The starting design is a 63-residue minibinder that lays two helices against a tail assembly chaperone from Actinomycetes, possibly just one domain of that protein.

Target: MTHPTHNQPYGNQPYGSAGTEEAAPPAAAPAEAAPPAAAARPALLTAGQIMATDDRAYEDVPVPEWGGTVRVRSLTGTERDRFEQSLVGKNNQLRNENFRAKLAQLTLVDELGQLLFSKDQISALGRKSSAALARVVEVASKLSGLSEDDLEELEGE

Starting binder: KKTVDEQLKEIQKKYIRMLKKVKKKVKKMDDDDKDEIKAIMMARALRKVVKQMVKVFLKNDDD

Here is the predicted structure of the unmutated complex.
């Protein structure tokens, strides 16, 4: 005997409406089982849908100094955090050495999305044309929002 | 106009000031998740200064 009629009543309990209780299975019910205001309320993504999405942005960049085109990818949140932390040296000194090469190393990929360079190659990459590296860094910064001002302007004022 | 080196030195000084403010705020907090709150505030300070560094390197592309 099977009961697959199972309860779909799950799934879409309103999360942000406050008290979504499904996340803590033994927990209480949501604040309200709202009727669907169908056109006005978009369906919310599940954790599984978020994790299944490939959310990297890619852009192919011509680099005349290297005689070809390279592929630049956006950073993940973890990669951005690690890149930013890599700029901190001893005694909280900000180290800008190889700034362009560090970012280029994390973002230059082949057609399969695999890194072209390893961490050990950052110094060698830093000895390449600064104009070529700047082309890569400009795109990498754009794809990852590294100089985005929206929140910064609201705070820096 | 300021040079890249001057801009980076100003960013360094700003970073140190922000870290000092973080230490003062955290000292006034009672226990709880004091260490984690400090880490979050320090990461936020770093994010702000890195945005400024990125702008320096994007706008001042001279070496």

The binder's first helix meets the target's N92, Q93, L94 and N96. Its second runs from the acidic D81 and E84, across L87 and F99, to V137, L146 and S147, and a short tail ends near S130. All structures and binding changes here come from computer prediction, not laboratory measurement. Edits always name binder residues, and each candidate is compared with the parent sequence, the best design so far.

The first candidate is L8->M/F57->Y. L8 rests on the target's N96, and F57 on N96, F99 and R100. Should these edits be made, recognition of the target is predicted to improve. M8 stays on N96, while Y57 keeps the ring's packing and adds a hydrogen bond to N96. That bond is a plausible source of the gain, though neither edit is tested alone. Both carry forward into the parent sequence.

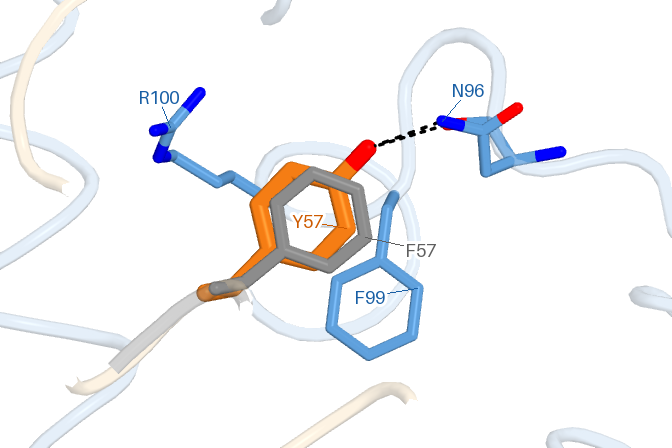
F57->Y beside the target's N96, F99 and R100, with the old side chain gray, the new one orange and target residues blue. Dashes in these pictures mark polar contacts in a single prediction; only those that persist from model to model count as bonds in the text.

In L19->Y/K55->T, the old leucine lies against the target's N92, and the lysine touches S147 and forms a salt bridge with D149. According to the prediction, the pair makes the binder worse at holding the target. Y19 still meets N92, and T55 hydrogen-bonds to the backbone of E148, which may be poor compensation for the lost charge pair.

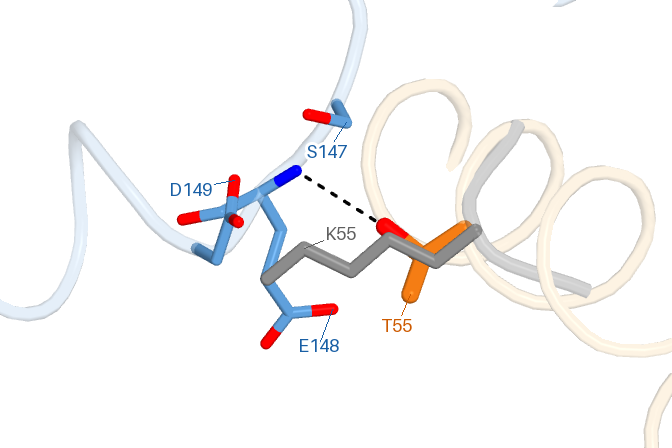
K55->T with the target's S147, E148 and D149.

M8->I/Q12->E/V50->L changes both helices. M8 touches the target's N96, Q12 hydrogen-bonds to the backbone of N92 and L94, and V50 sits on E84 and L87. The variant is predicted to perform far worse than the parent sequence, and no reliable pose emerges. Glutamate cannot donate hydrogen bonds as glutamine does, and leucine might crowd position 50, but the cause is unresolved.

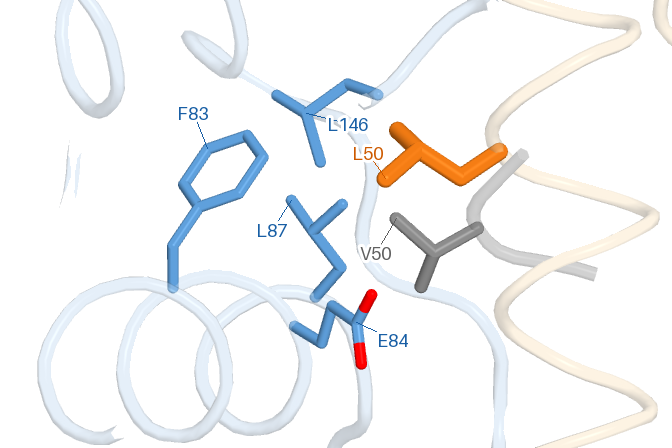
V50->L among the target's F83, E84, L87 and L146.

Y15->E/M18->Q/D63->M replaces a ring lying on the target's N92 and L94, a methionine without steady contact, and an aspartate grazing S130. With these edits, predicted recognition deteriorates sharply. The model cannot place the binder with confidence. Y15 has the most contact to lose, and a charged side chain would probably cover L94 poorly.

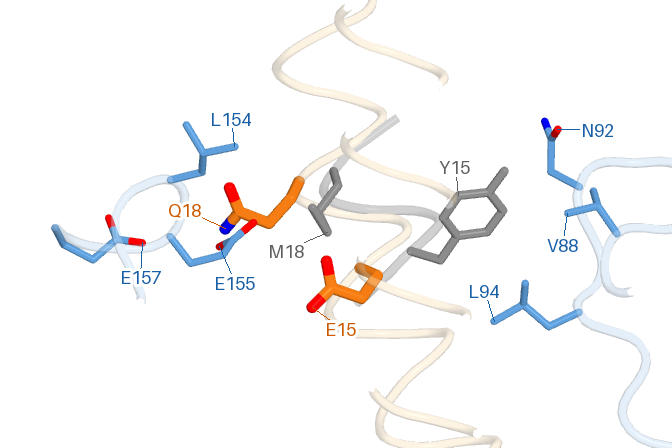
Y15->E/M18->Q laid onto the parent's pose, near the target's V88, N92, L94 and L154.

Next is I16->Q/V54->T. I16 only brushes the target's N91 and N92, while V54 packs against F99, L146 and S147. The prediction leaves the binder no better or worse at holding the target. Q16 hydrogen-bonds to the N92 backbone, and T54 keeps L146 and S147 but leaves F99. Threonine's valine-like shape may be enough here. The parent sequence stays.

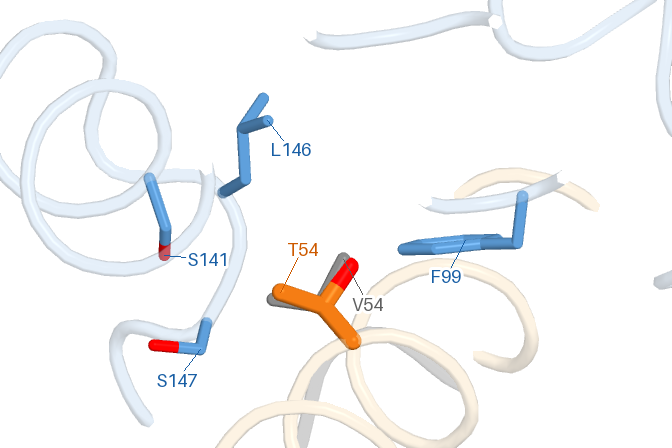
V54->T with the target's F99, S141, L146 and S147.

Q12->K/K21->R alters the glutamine bonded to the target's N92 and L94 backbone and a lysine that just reaches E157. In the model, this variant performs on par with the parent sequence. K12 packs on L94 and hydrogen-bonds to N96, and R21 has no steady partner. The original backbone bonds thus seem replaceable, at least by another long hydrogen-bond donor.

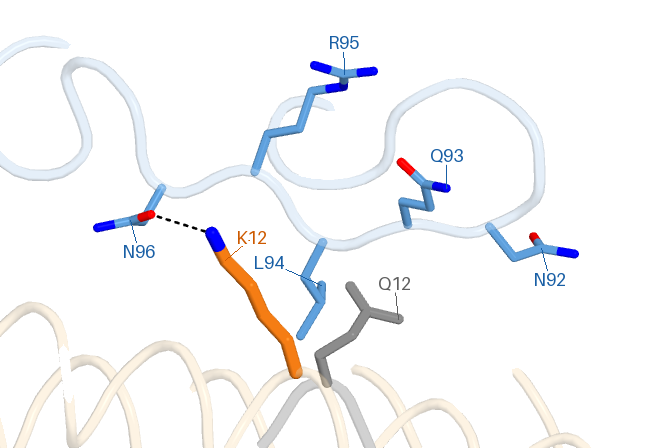
Q12->K beside the target's N92, Q93, L94, R95 and N96.

Y15->L/K48->S exchanges the ring on the target's N92 and L94, along with a lysine in marginal contact with E155. Recognition is expected to deteriorate greatly. L15 reaches only N92, and S48 makes no lasting contact. The binder's I11 and Q12 now touch L94, but V49 leaves it and L46 leaves Q85. Leucine may be too small to stand in for the ring.

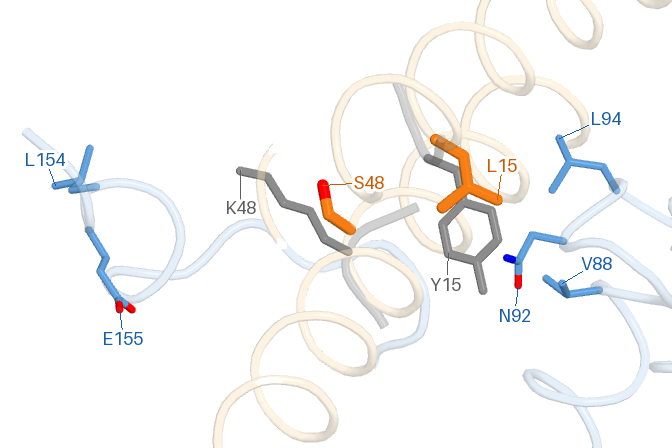
Y15->L/K48->S near the target's V88, N92, L94 and E155.

Y15->P/K48->L edits the same positions, one covering the target's N92 and L94 and the other skimming E155. By the prediction, the binder becomes much worse at holding the target, with no dependable pose. Proline removes the ring and lacks the backbone NH a helix needs, so it may also distort the first helix.

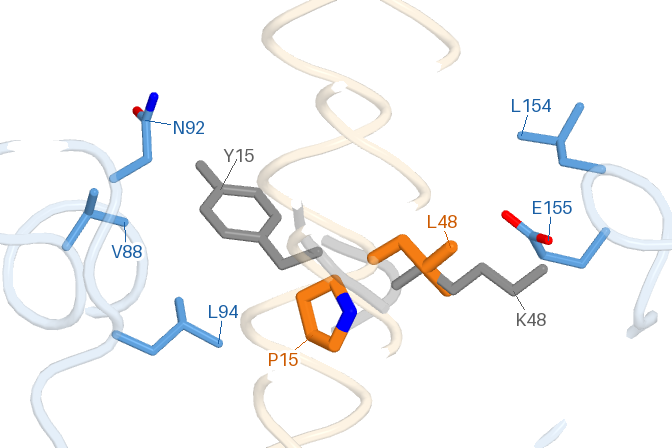
Y15->P/K48->L laid onto the parent's pose, near the target's V88, N92, L94 and E155.

In Y15->V/R47->N/V49->I, the old Y15 and V49 both touch the target's L94, and R47 forms salt bridges with D81 and E84. The computed performance falls far below that of the parent sequence. The binder's placement is uncertain, so no new contacts can be read. Giving up both the ring and the salt bridges is a likely explanation.

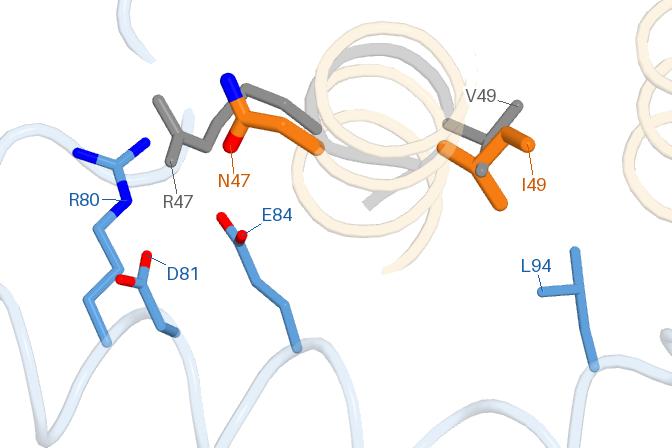
R47->N/V49->I laid onto the parent's pose, with the target's R80, D81, E84 and L94.

I16->M/L46->M/K48->Q combines two peripheral positions, near the target's N92 and E155, with L46, which spans E84, Q85 and V88. Should they be edited this way, modelled recognition deteriorates. M16 and Q48 remain marginal, and M46 keeps only V88. Branched leucine may fill this surface better than a flexible methionine.

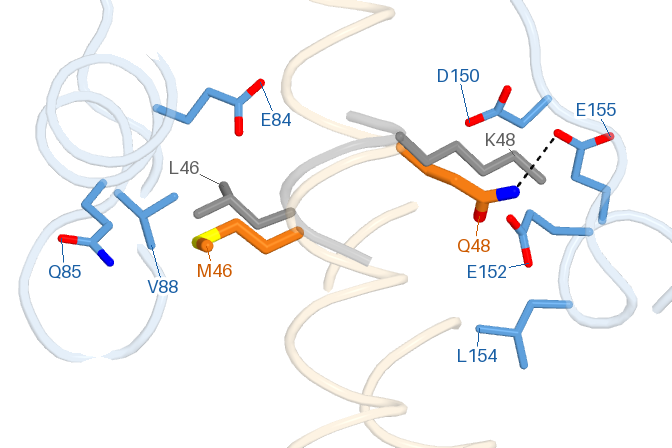
L46->M/K48->Q near the target's E84, Q85, V88, E152 and E155.

A43->K/D61->P/D63->E involves residues that do little: A43 and D61 have no steady contact, and D63 grazes the target's S130. According to the prediction, these edits make the binder better at holding the target. K43 forms a salt bridge with D81, the P61 backbone hydrogen-bonds to S130 and A131, and E63 lightly touches R100 and S130. The added charge pair and a stiffer tail could each contribute. All three edits join the parent sequence.

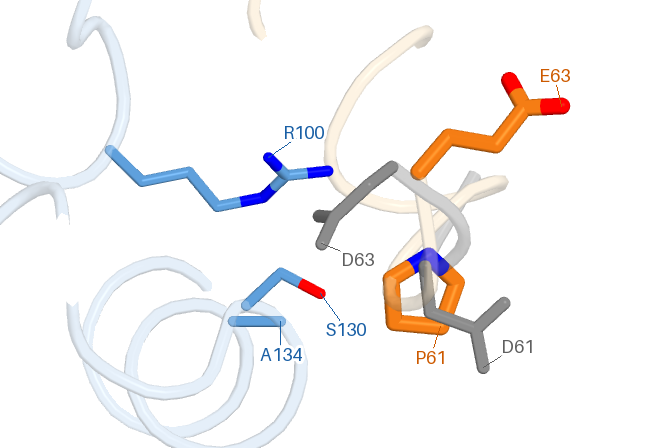
D61->P/D63->E beside the target's R100, S130 and A134.

The next candidate is M8->S/L46->T/N60->I. M8 lies on the target's N96, L46 covers E84, Q85 and V88, and the N60 backbone hydrogen-bonds to R100. The variant is predicted to perform far worse than the new parent sequence. S8 hardly reaches N96, T46 keeps only E84, and I60 has no steady contact. The binder's Q12 and Y15 also let go of N92, suggesting that the smaller side chains loosen the wider interface.

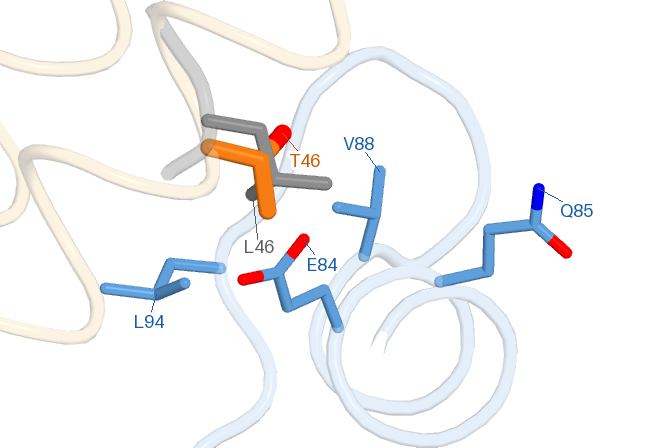
L46->T with the target's E84, Q85, V88 and L94.

I16->V/V50->A/E63->F changes V50, seated on the target's E84 and L87, and two residues lightly touching N91 and N92 or R100 and S130. Recognition is expected to continue essentially unaltered. V16 loses touch and A50 keeps only E84. The F63 backbone bonds to R100, while P61 loses its bond to S130. Position 50 apparently tolerates a smaller residue, unless the other edits mask a cost. The edits are not kept.

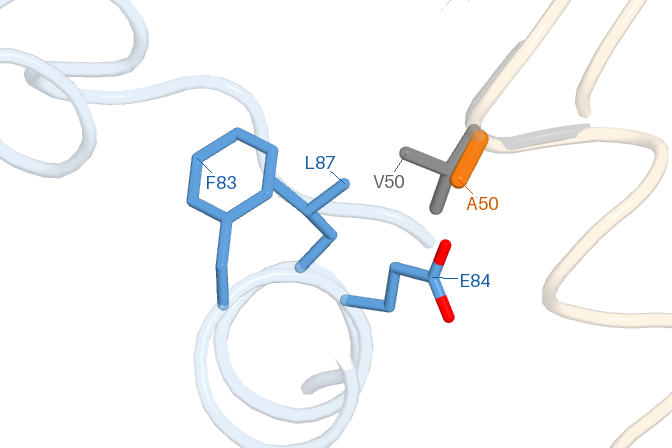
V50->A with the target's F83, E84 and L87.

In R47->Y/E63->D, the arginine pairs with the target's D81 and E84 while lying close to the like-charged R80, and E63 skims R100 and S130. The prediction makes this binder worse at holding the target. Y47 packs on R80 and E84 without salt bridges, D63 stays marginal, and the second helix loses contact with S147. Attraction to the two acids seems to outweigh repulsion from R80.

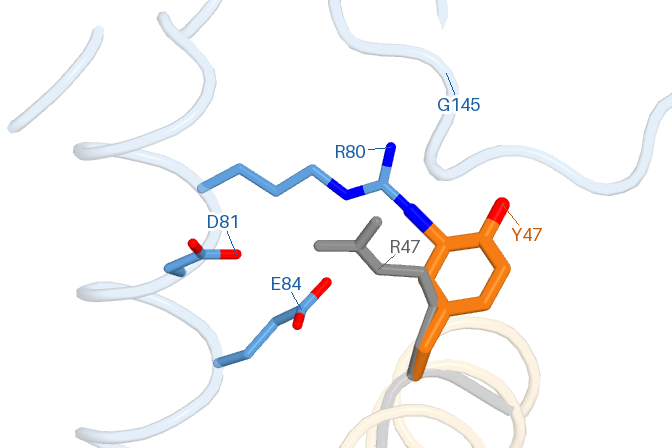
R47->Y beside the target's R80, D81, E84 and G145.

Y15->L/R47->E replaces the ring on the target's N92 and L94 and the arginine bridging D81 and E84. As modelled, the variant performs worse than the parent sequence. L15 only brushes V88, N92 and L94, and E47 puts a negative charge beside E84. Either could hurt. The drop is smaller than for Y15->L/K48->S on the earlier parent, which the contacts do not explain.

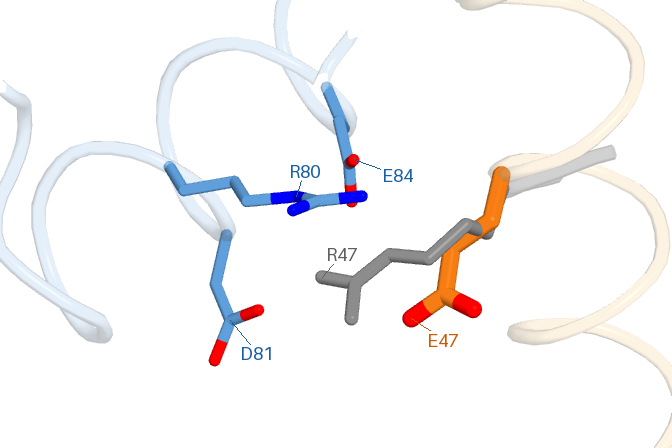
R47->E with the target's R80, D81 and E84.

Q12->T/Y57->D edits the glutamine bonded to the target's N92 and L94 backbone, and the tyrosine that bonds to N96 and packs on F99 and R100. With both made, predicted recognition deteriorates steeply. T12 merely touches Q93. D57 still meets F99 and gains a salt bridge with R100, but the N96 bond goes and the binder's M53 leaves F99. One new charge pair evidently cannot replace the ring and hydrogen bonds.

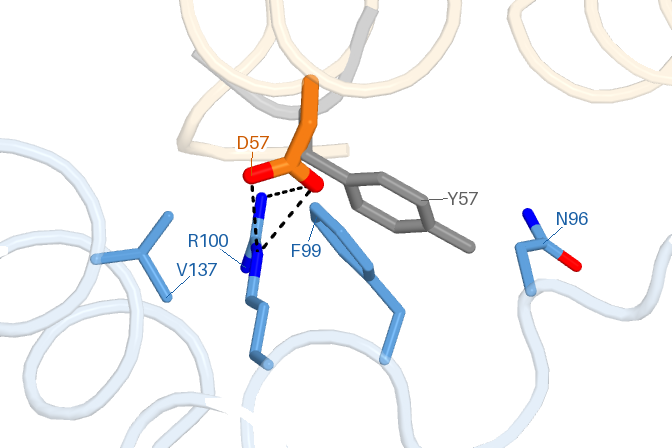
Y57->D among the target's N96, F99, R100 and V137.

V54->T/D62->N takes the valine on the target's F99, L146 and S147 together with an aspartate at the edge of S130 and A131. The binder is predicted to be no better or worse at holding the target. T54 again gives up only F99, and N62 stays peripheral. Seen now with two different accompanying edits, threonine looks tolerable at position 54.

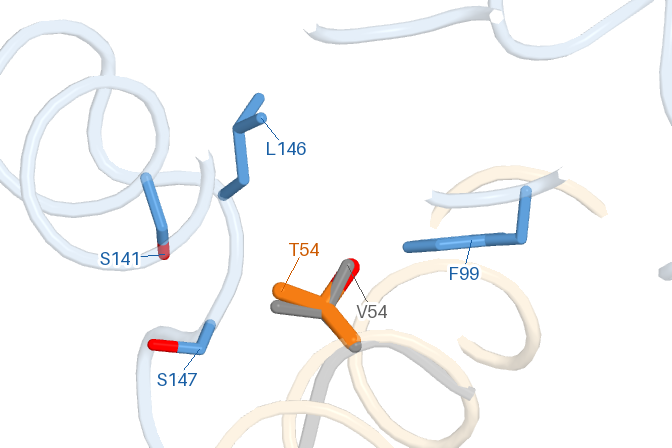
V54->T against the target's F99, S141, L146 and S147.

V54->I/L58->V enlarges the residue on the target's F99, L146 and S147 and shrinks the one on V137 and E138. The variant's predicted performance matches that of the parent sequence. I54 reaches S141 in place of S147, and V58 keeps both of its partners, suggesting some latitude in size along this stretch. The parent sequence is retained.

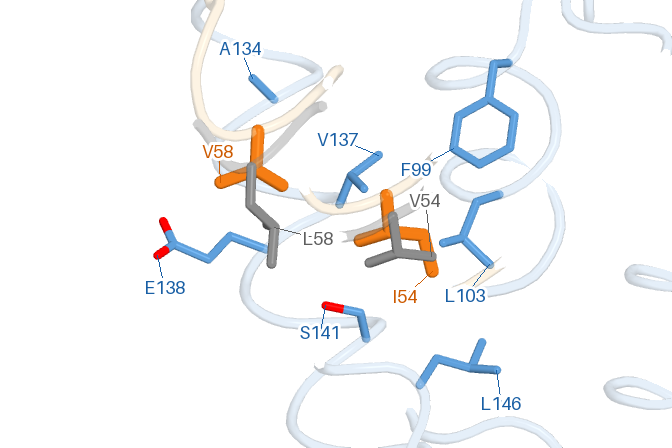
V54->I/L58->V with the target's F99, V137, E138, S141 and L146.

The best design overall carries L8->M/A43->K/F57->Y/D61->P/D63->E. It is predicted to bind far better than the starting design, and its interface is modelled with confidence.

Final binder: KKTVDEQMKEIQKKYIRMLKKVKKKVKKMDDDDKDEIKAIMMKRALRKVVKQMVKVYLKNPDE

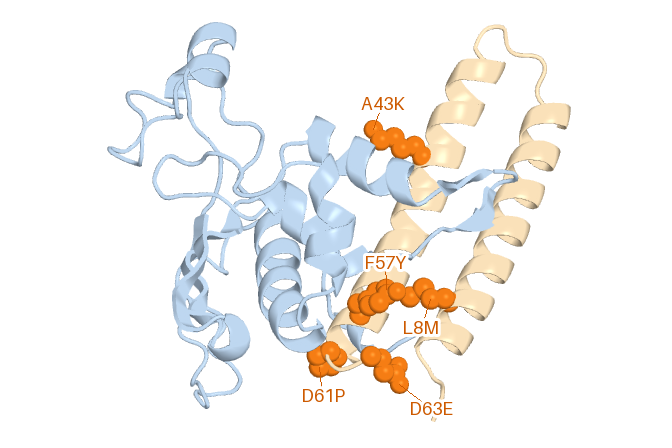
The final complex, with the target pale blue, the binder pale orange and side chains that differ from the start as orange spheres.

Since edits always come in groups, the preferences at single positions are inferences. The predictions favor tyrosine at binder position 15, over the target's N92 and L94, and every candidate that replaces it fares worse. They also favor an aromatic ring at 57 against F99 and R100, preferably with a hydroxyl for N96. Positive side chains at 43 and 47 suit the target's D81 and E84, and leucine at 46 covers E84, Q85 and V88. Methionine at 8, a long hydrogen-bond donor at 12, lysine at 55 and proline at 61 complete the favored pattern.

Binder position 50 appears to suit a small nonpolar residue, 54 accepts valine, threonine or isoleucine, and 58 takes leucine or valine. The predictions argue against losing either ring, removing or reversing the charge at 47, putting short polar residues at 8, 12 or 46, and placing proline within the first helix. They also suggest caution about replacing K48, although it makes little direct contact.